The target was a DUF2262 domain-containing protein from Actinomycetes.

Target sequence: MSEPVRHPLGEFVFVPGTGSVHGWFEGTLRATAAVELVVDTEDPNLARGVLDDVARERETGVLTDGSLIGRIVADLLDLANEVWLDDDEQITARQFRNSLTLMRLTVDAEGVFGAIFHDDADVFAGHGIEVIGTLAHGATKASISG

Starting minibinder: MMSERLAWYRREYERLYEAGDYEGLRALQLEIGQQLKLSPEERRDYKELMREFKAVYREMQRRRRR

The predicted pose of the binder on its target:
Amino acid sequence: MSEPVRHPLGEFVFVPGTGSVHGWFEGTLRATAAVELVVDTEDPNLARGVLDDVARERETGVLTDGSLIGRIVADLLDLANEVWLDDDEQITARQFRNSLTLMRLTVDAEGVFGAIFHDDADVFAGHGIEVIGTLAHGATKASISG
Amino acid sequence: MMSERLAWYRREYERLYEAGDYEGLRALQLEIGQQLKLSPEERRDYKELMREFKAVYREMQRRRRR
């Protein structure tokens, strides 16, 4: 049983794995309440390193809301307007950005990340939005999930 | 004139709806919702179908309350 990992980002509790699924650490980001962070490793030393990287990249890098939301707008705004929304429901890039709230971030020891967003405008009829990428290269794709 | 693709989606929608397969309807909606590059004729009919999906989804959420 691994002890919790304490970090400036928050306190992260170990969740044991089962079978072929390894364990991980999870908690709520201290600075942005309601955002869940999953550190996808069972090694607390690796988890602390990931937390250091997340703290840095959330402040000025590829994990900022601006970077992640920028990927969503780039990949999904046209799809939203052309397929999901009626002609009288069209949404601007600004309106779309303002409707997005980060709910969950998962980062593993190799720096692969996934982020789940909620869309207050419900553009995709209750489907969620996922952004994937790596800390080394940033967000690479946003897609509709659910 | 309705494209073969849209006609097939309409038939699948009706089949899944009559069967009460709401998980199947959600999956079909997501598949359809990945489509870009619609012709003007397809855009109108496609959006009408998506509107029907939204209505079904909202009705199901009201009944389940999860």

All structures and effects on binding described here were computed, not measured.

## Trial 1

The binder received alanine in place of Glu18 and methionine in place of Arg26. Predicted affinity was essentially unchanged, and the starting design stayed. Position 18 had no steady target contact either way. Met26, in helix 2, still packed against target His127 but lacked arginine's hydrogen bond to the target's Ala125 backbone, suggesting that this bond was dispensable.

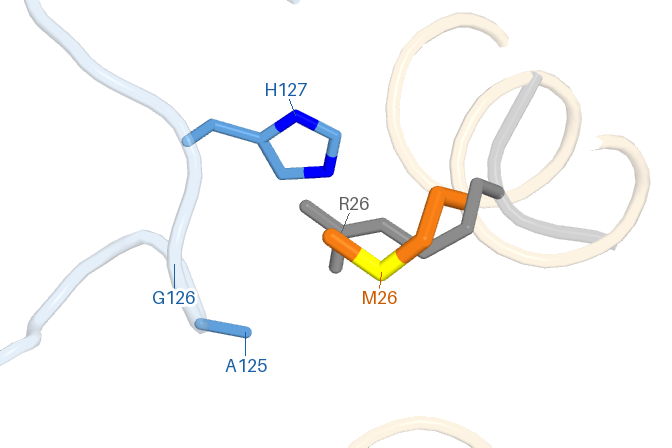
Methionine in place of Arg26 near target Ala125 and His127, with the old side chain gray, the new one orange and target residues blue. Only one of the repeated predictions is pictured each time, with dashes for its possible hydrogen bonds; only those that persist from model to model count as bonds in the text.

## Trial 2

Methionine in place of Gln29 and lysine in place of Arg43 gave a better predicted binder, which became the best design so far. Met29 only grazed target Trp84 and lacked glutamine's hydrogen bond to target His127. In helix 3, Lys43 formed a salt bridge with target Glu82, whereas arginine had paired with Asp87, so a positive charge still faced this acidic patch. Binder Tyr57 also gained a hydrogen bond to target Asp122. Neither swap could be credited alone.

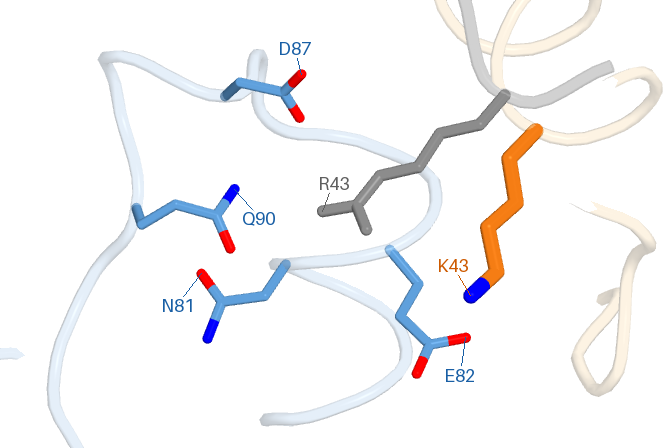
Lysine in place of Arg43, with target Glu82 and Asp87.

## Trial 3

With glutamate in place of Met29 and alanine in place of Leu30, predicted affinity fell, and both were dropped. The variant could not be placed reliably on the target. Leu30 had rested against target His127 and Ile144. Shortening it may have left a gap, while Glu29 may have brought an unpaired charge near target Trp84.

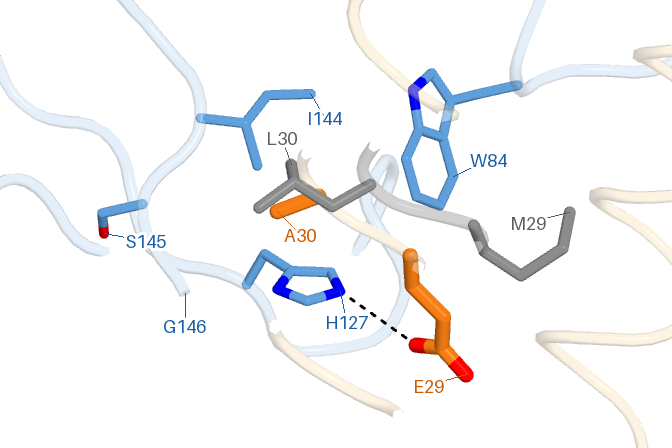
Glutamate in place of Met29 and alanine in place of Leu30, with target Trp84, His127 and Ile144.

## Trial 4

Threonine in place of Ile32 and leucine in place of Lys47 were predicted to be very harmful and were discarded. No dependable binding geometry emerged. Ile32 had merely brushed target Val83, but Lys47 had hydrogen-bonded to the backbone of target Asn81 and Leu85 and formed a salt bridge with Asp87. Leucine's side chain can do neither, making it the likelier cause.

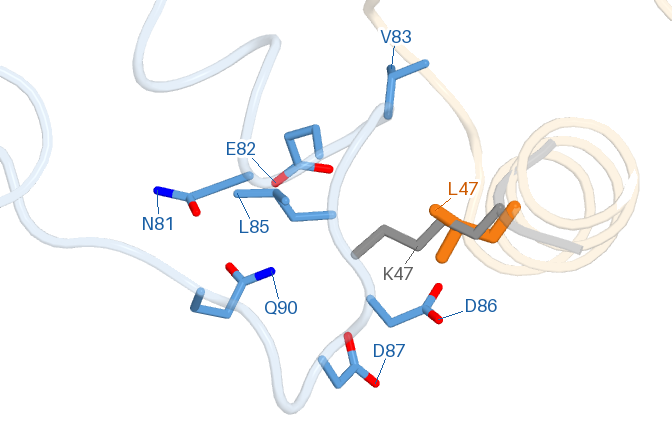
Leucine in place of Lys47, with target Asn81, Leu85 and Asp87.

## Trial 5

This trial combined methionine in place of Arg26 with phenylalanine in place of Ile32. The variant was expected to be a stronger binder and became the best design so far. Met26 kept a backbone hydrogen bond to target His127 but lost arginine's other contacts, and Phe32 still only skimmed target Val83. The gain may have been indirect: binder Met29 now packed against target Trp84 and Ala125, and binder Met50 against Val83.

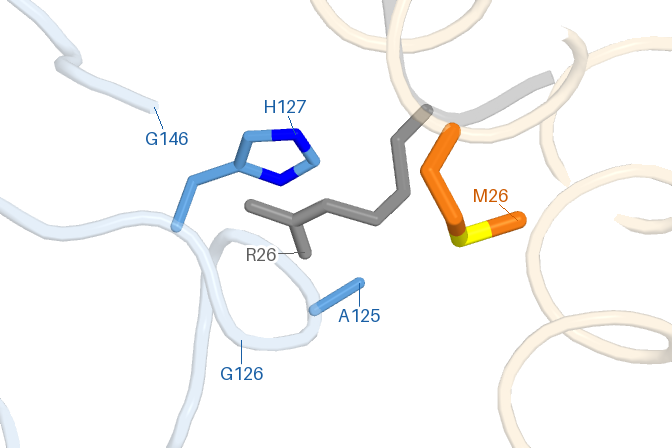
Methionine in place of Arg26, with target His127 and Gly146.

## Trial 6

Tyrosine in place of Leu30, glutamate in place of Lys37 and serine in place of Lys54 were predicted to destabilize the complex greatly. None was kept, and the binder's position was uncertain. Tyrosine may have crowded target His127 and Ile144, and Glu37 may have repelled target Glu82. Serine was probably too short for Lys54's hydrogen bond to the target's Trp84 backbone and could not replace its salt bridge with Glu89.

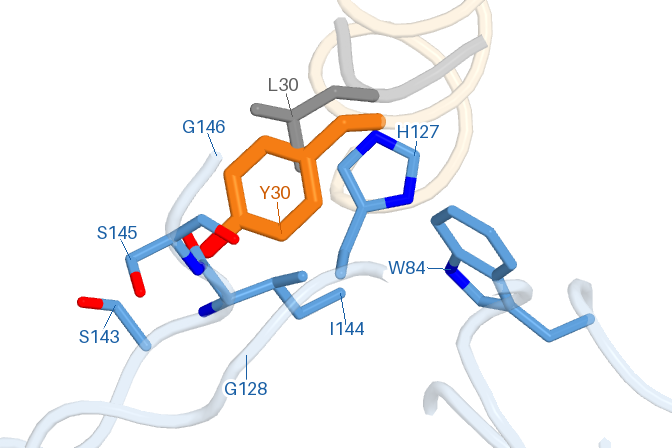
Tyrosine in place of Leu30, with target His127 and Ile144.

## Trial 7

Arginine in place of Met26 and alanine in place of Leu30 made a poorer predicted binder, so neither was retained. Arg26 added a hydrogen bond to the target's Gly126 backbone, but Ala30 hardly reached target His127 and Ile144. Binder Gln34 moved in against target Leu79 and Ile144, yet apparently did not make up for the lost hydrophobic packing.

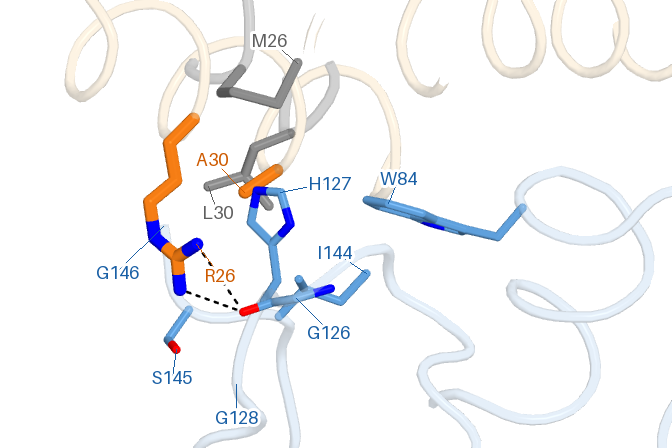
Arginine in place of Met26 and alanine in place of Leu30, with target Gly126, His127 and Ile144.

## Trial 8

Predicted affinity fell steeply with arginine in place of Lys43, alanine in place of Met50 and tryptophan in place of Tyr57. The variant had no reliable pose and was set aside. Arg43 had been accommodated earlier, which pointed to the other swaps. Alanine probably removed Met50's packing on target Val83 and Trp84, and tryptophan may have been too bulky beside target Ala125 and Gly126.

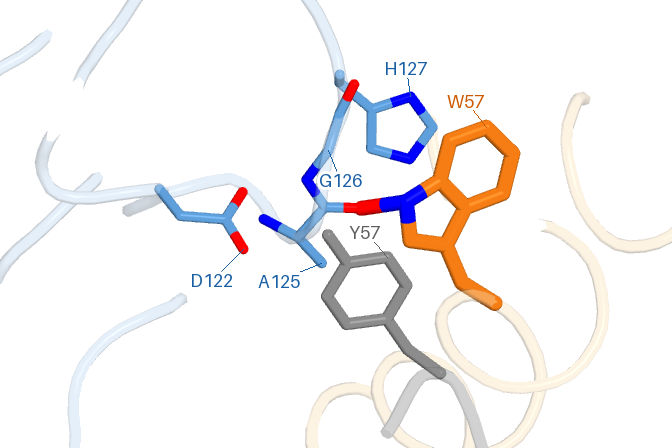
Tryptophan in place of Tyr57, with target Asp122, Ala125 and Gly126.

## Trial 9

Tryptophan in place of Gly33 and glutamine in place of Lys47 were expected to give a much weaker binder and were dropped. The modelled placement was unreliable. Gly33 had hydrogen-bonded through its backbone to target Trp84, a close approach that a large ring could block. Glutamine can donate hydrogen bonds but lacks the charge that paired Lys47 with target Asp87.

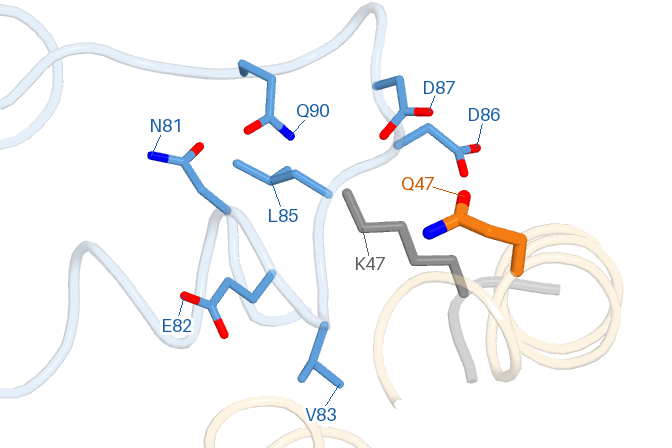
Glutamine in place of Lys47, with target Asn81, Leu85 and Asp87.

## Trial 10

With proline in place of Lys37 and glutamine in place of Arg66, predicted affinity rose, giving a new best design so far. In the loop after helix 2, Lys37 had scarcely met target Glu82. Pro37 packed against target Val83, and its ring may have stiffened the loop, where binder Leu36 now reached Glu82. Position 66 made no lasting contact, so proline was the likelier contributor.

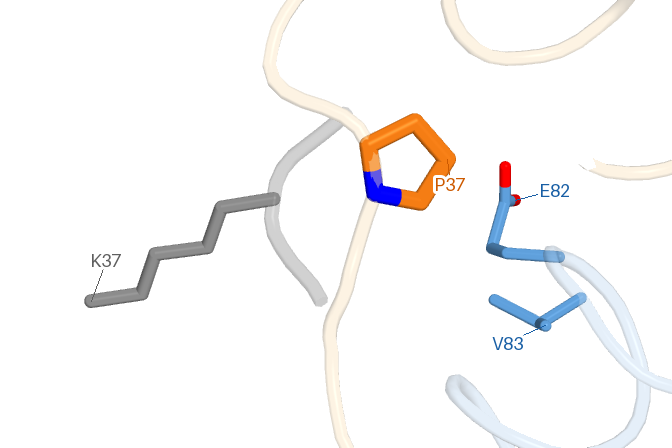
Proline in place of Lys37, with target Glu82 and Val83.

## Trial 11

Leucine in place of Gln34, lysine in place of Gln35 and threonine in place of Tyr57 made a far poorer predicted binder, which was discarded. Its pose was unresolved. Leucine could not repeat Gln34's side-chain hydrogen bonding to the target's Ile144 backbone, and threonine may have been too short to reach target Ala125. Gln35 had been peripheral. The contacts did not single out a cause.

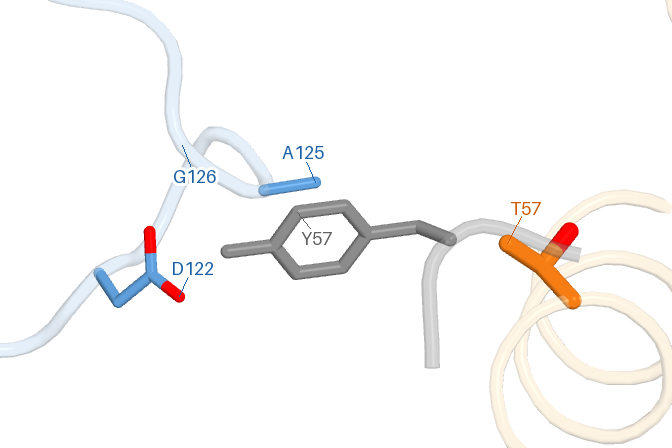
Threonine in place of Tyr57, with target Asp122, Ala125 and Gly126.

## Trial 12

Methionine in place of Gly33 and proline in place of Leu36 were predicted to be very harmful, and neither was carried forward. Met33 packed against target Trp84, Phe124 and Ile144, but glycine's backbone hydrogen bond to Trp84 disappeared. Pro36 lost leucine's hold on target Leu79 and Glu82. Binder Met29 and Lys47 also lost contacts, suggesting that the swaps disturbed the surrounding fit.

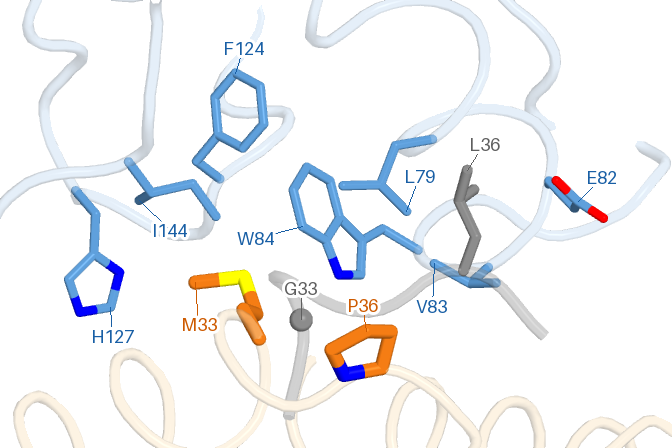
Methionine in place of Gly33 and proline in place of Leu36, with target Leu79, Glu82, Trp84 and Phe124.

## Trial 13

Glutamine in place of Tyr57, the only swap, was predicted to stabilize the complex and gave the best design so far. Tyrosine had hydrogen-bonded to target Asp122 and lain against Ala125 and Gly126. Glutamine instead bonded to the target's Ala125 backbone, while binder Met26 and Met29 settled against target His127. A slender, flexible polar side chain apparently suited this loop better than a ring.

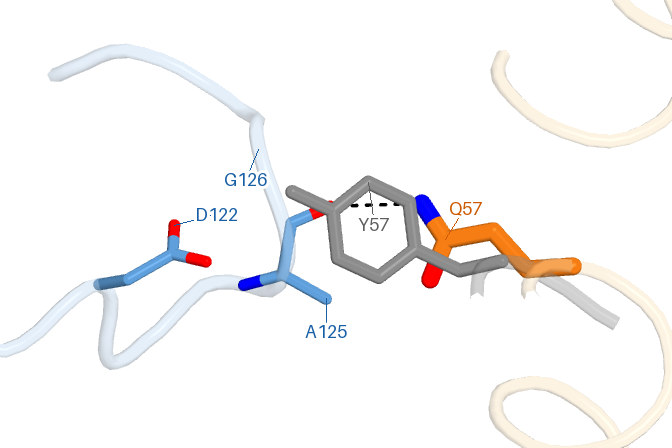
Glutamine in place of Tyr57, with target Asp122, Ala125 and Gly126.

## Trial 14

The binder took phenylalanine in place of Tyr9, alanine in place of Leu30 and lysine in place of Leu36. Predicted affinity fell sharply, and the swaps were dropped. No trustworthy pose was found. Tyr9 lay outside the interface, but Leu30 had packed against target His127, Ile144 and Ser145, and Leu36 against target Leu79 and Glu82. Losing both leucines plausibly removed too much hydrophobic contact.

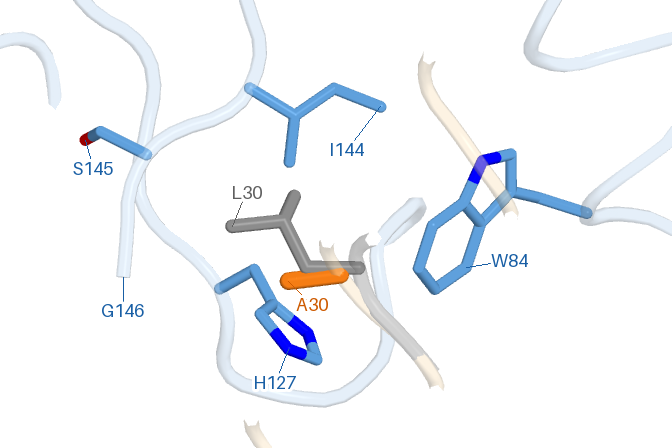
Alanine in place of Leu30, with target His127, Ile144 and Ser145.

## Trial 15

Alanine in place of Tyr46 was predicted to be harmless but no improvement, so tyrosine stayed. Its packing against target Val83 vanished, and contacts elsewhere shifted in both directions. This helix 3 contact seemed to contribute little.

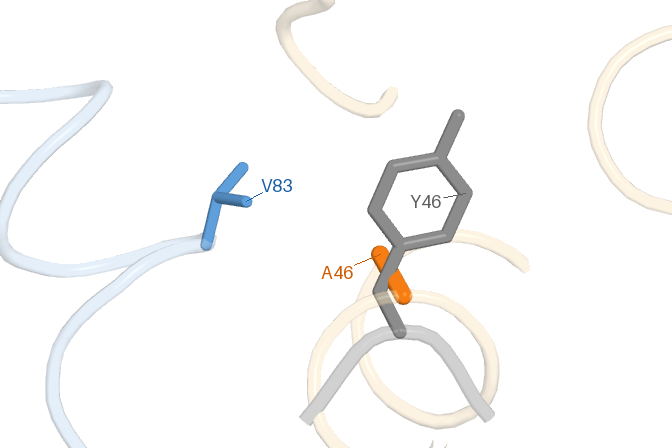
Alanine in place of Tyr46, with target Val83.

## Trial 16

Serine in place of Met1, alanine in place of Leu30 and methionine in place of Gln34 were together predicted to be helpful, producing the best design so far. Position 1 stayed clear of the target, and Ala30 retained packing only on target Ile144. Gln34 had been making slight contact, whereas Met34 spread across target Leu76, Leu79, Ser143 and Ile144. Ala30 had previously appeared only in poorer predicted binders, so methionine probably compensated for it or used the space it freed.

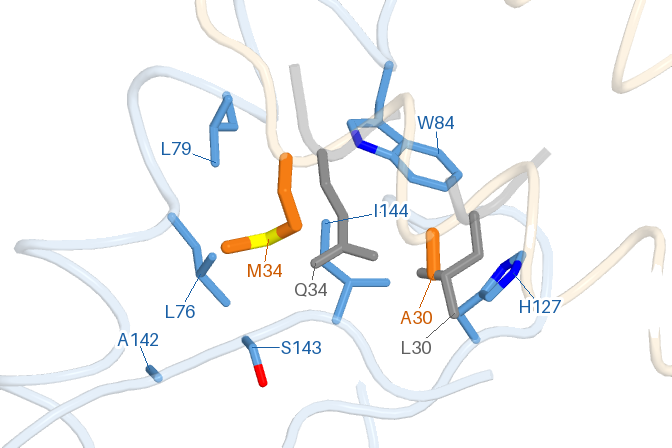
Alanine in place of Leu30 and methionine in place of Gln34, with target Leu76, Leu79, Ser143 and Ile144.

## Trial 17

Alanine in place of Met26, leucine in place of Ala30 and tyrosine in place of Lys43 were expected to give a much weaker binder and were not kept. The variant could not be positioned with confidence. Ala26 probably lost packing on target His127, and tyrosine could not replace Lys43's salt bridges with target Glu82 and Asp87. Leu30, accommodated earlier, may now have crowded binder Met34.

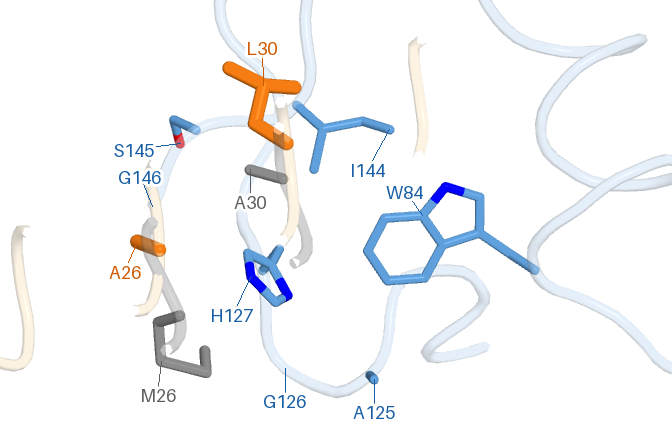
Alanine in place of Met26 and leucine in place of Ala30, with target His127 and Ile144.

## What the predictions favor

The overall best design came from trial 16 and carried the swaps from trials 2, 5, 10, 13 and 16. It was a far better predicted binder than the start, with a confidently modelled interface.

Final sequence: SMSERLAWYRREYERLYEAGDYEGLMALMAEFGMQLPLSPEEKRDYKELMREFKAVQREMQRRRRQ

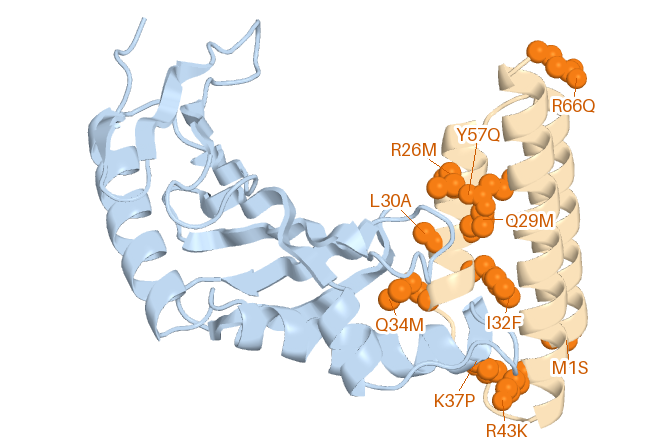
The whole final complex, with the target pale blue, the binder pale orange and side chains that differ from the start as orange spheres.

Along binder helix 2, the predictions favored methionines at 26 and 29 against target His127 and Trp84, and glycine at 33 for a close backbone approach to Trp84. Alanine at 30 paired with methionine at 34 covered the target's hydrophobic patch at Leu76, Leu79 and Ile144. In the following loop, Leu36 and Pro37 supplied nonpolar packing on target Leu79, Glu82 and Val83.

Along helix 3, they favored positive side chains, with Lys43, Lys47 and Arg51 facing target Glu82, Asp86 and Asp87. Binder Lys47, Lys54 and Gln57 donated hydrogen bonds to the target's backbone, and Met50 covered target Val83 and Trp84. The ring at binder position 46 appeared optional.

The predictions argued against bulk at binder position 33, removing the charge at 43 or 47, replacing Leu36, and shrinking 30 without a hydrophobic partner at 34. These cautions came from combined swaps, so each remained an inference.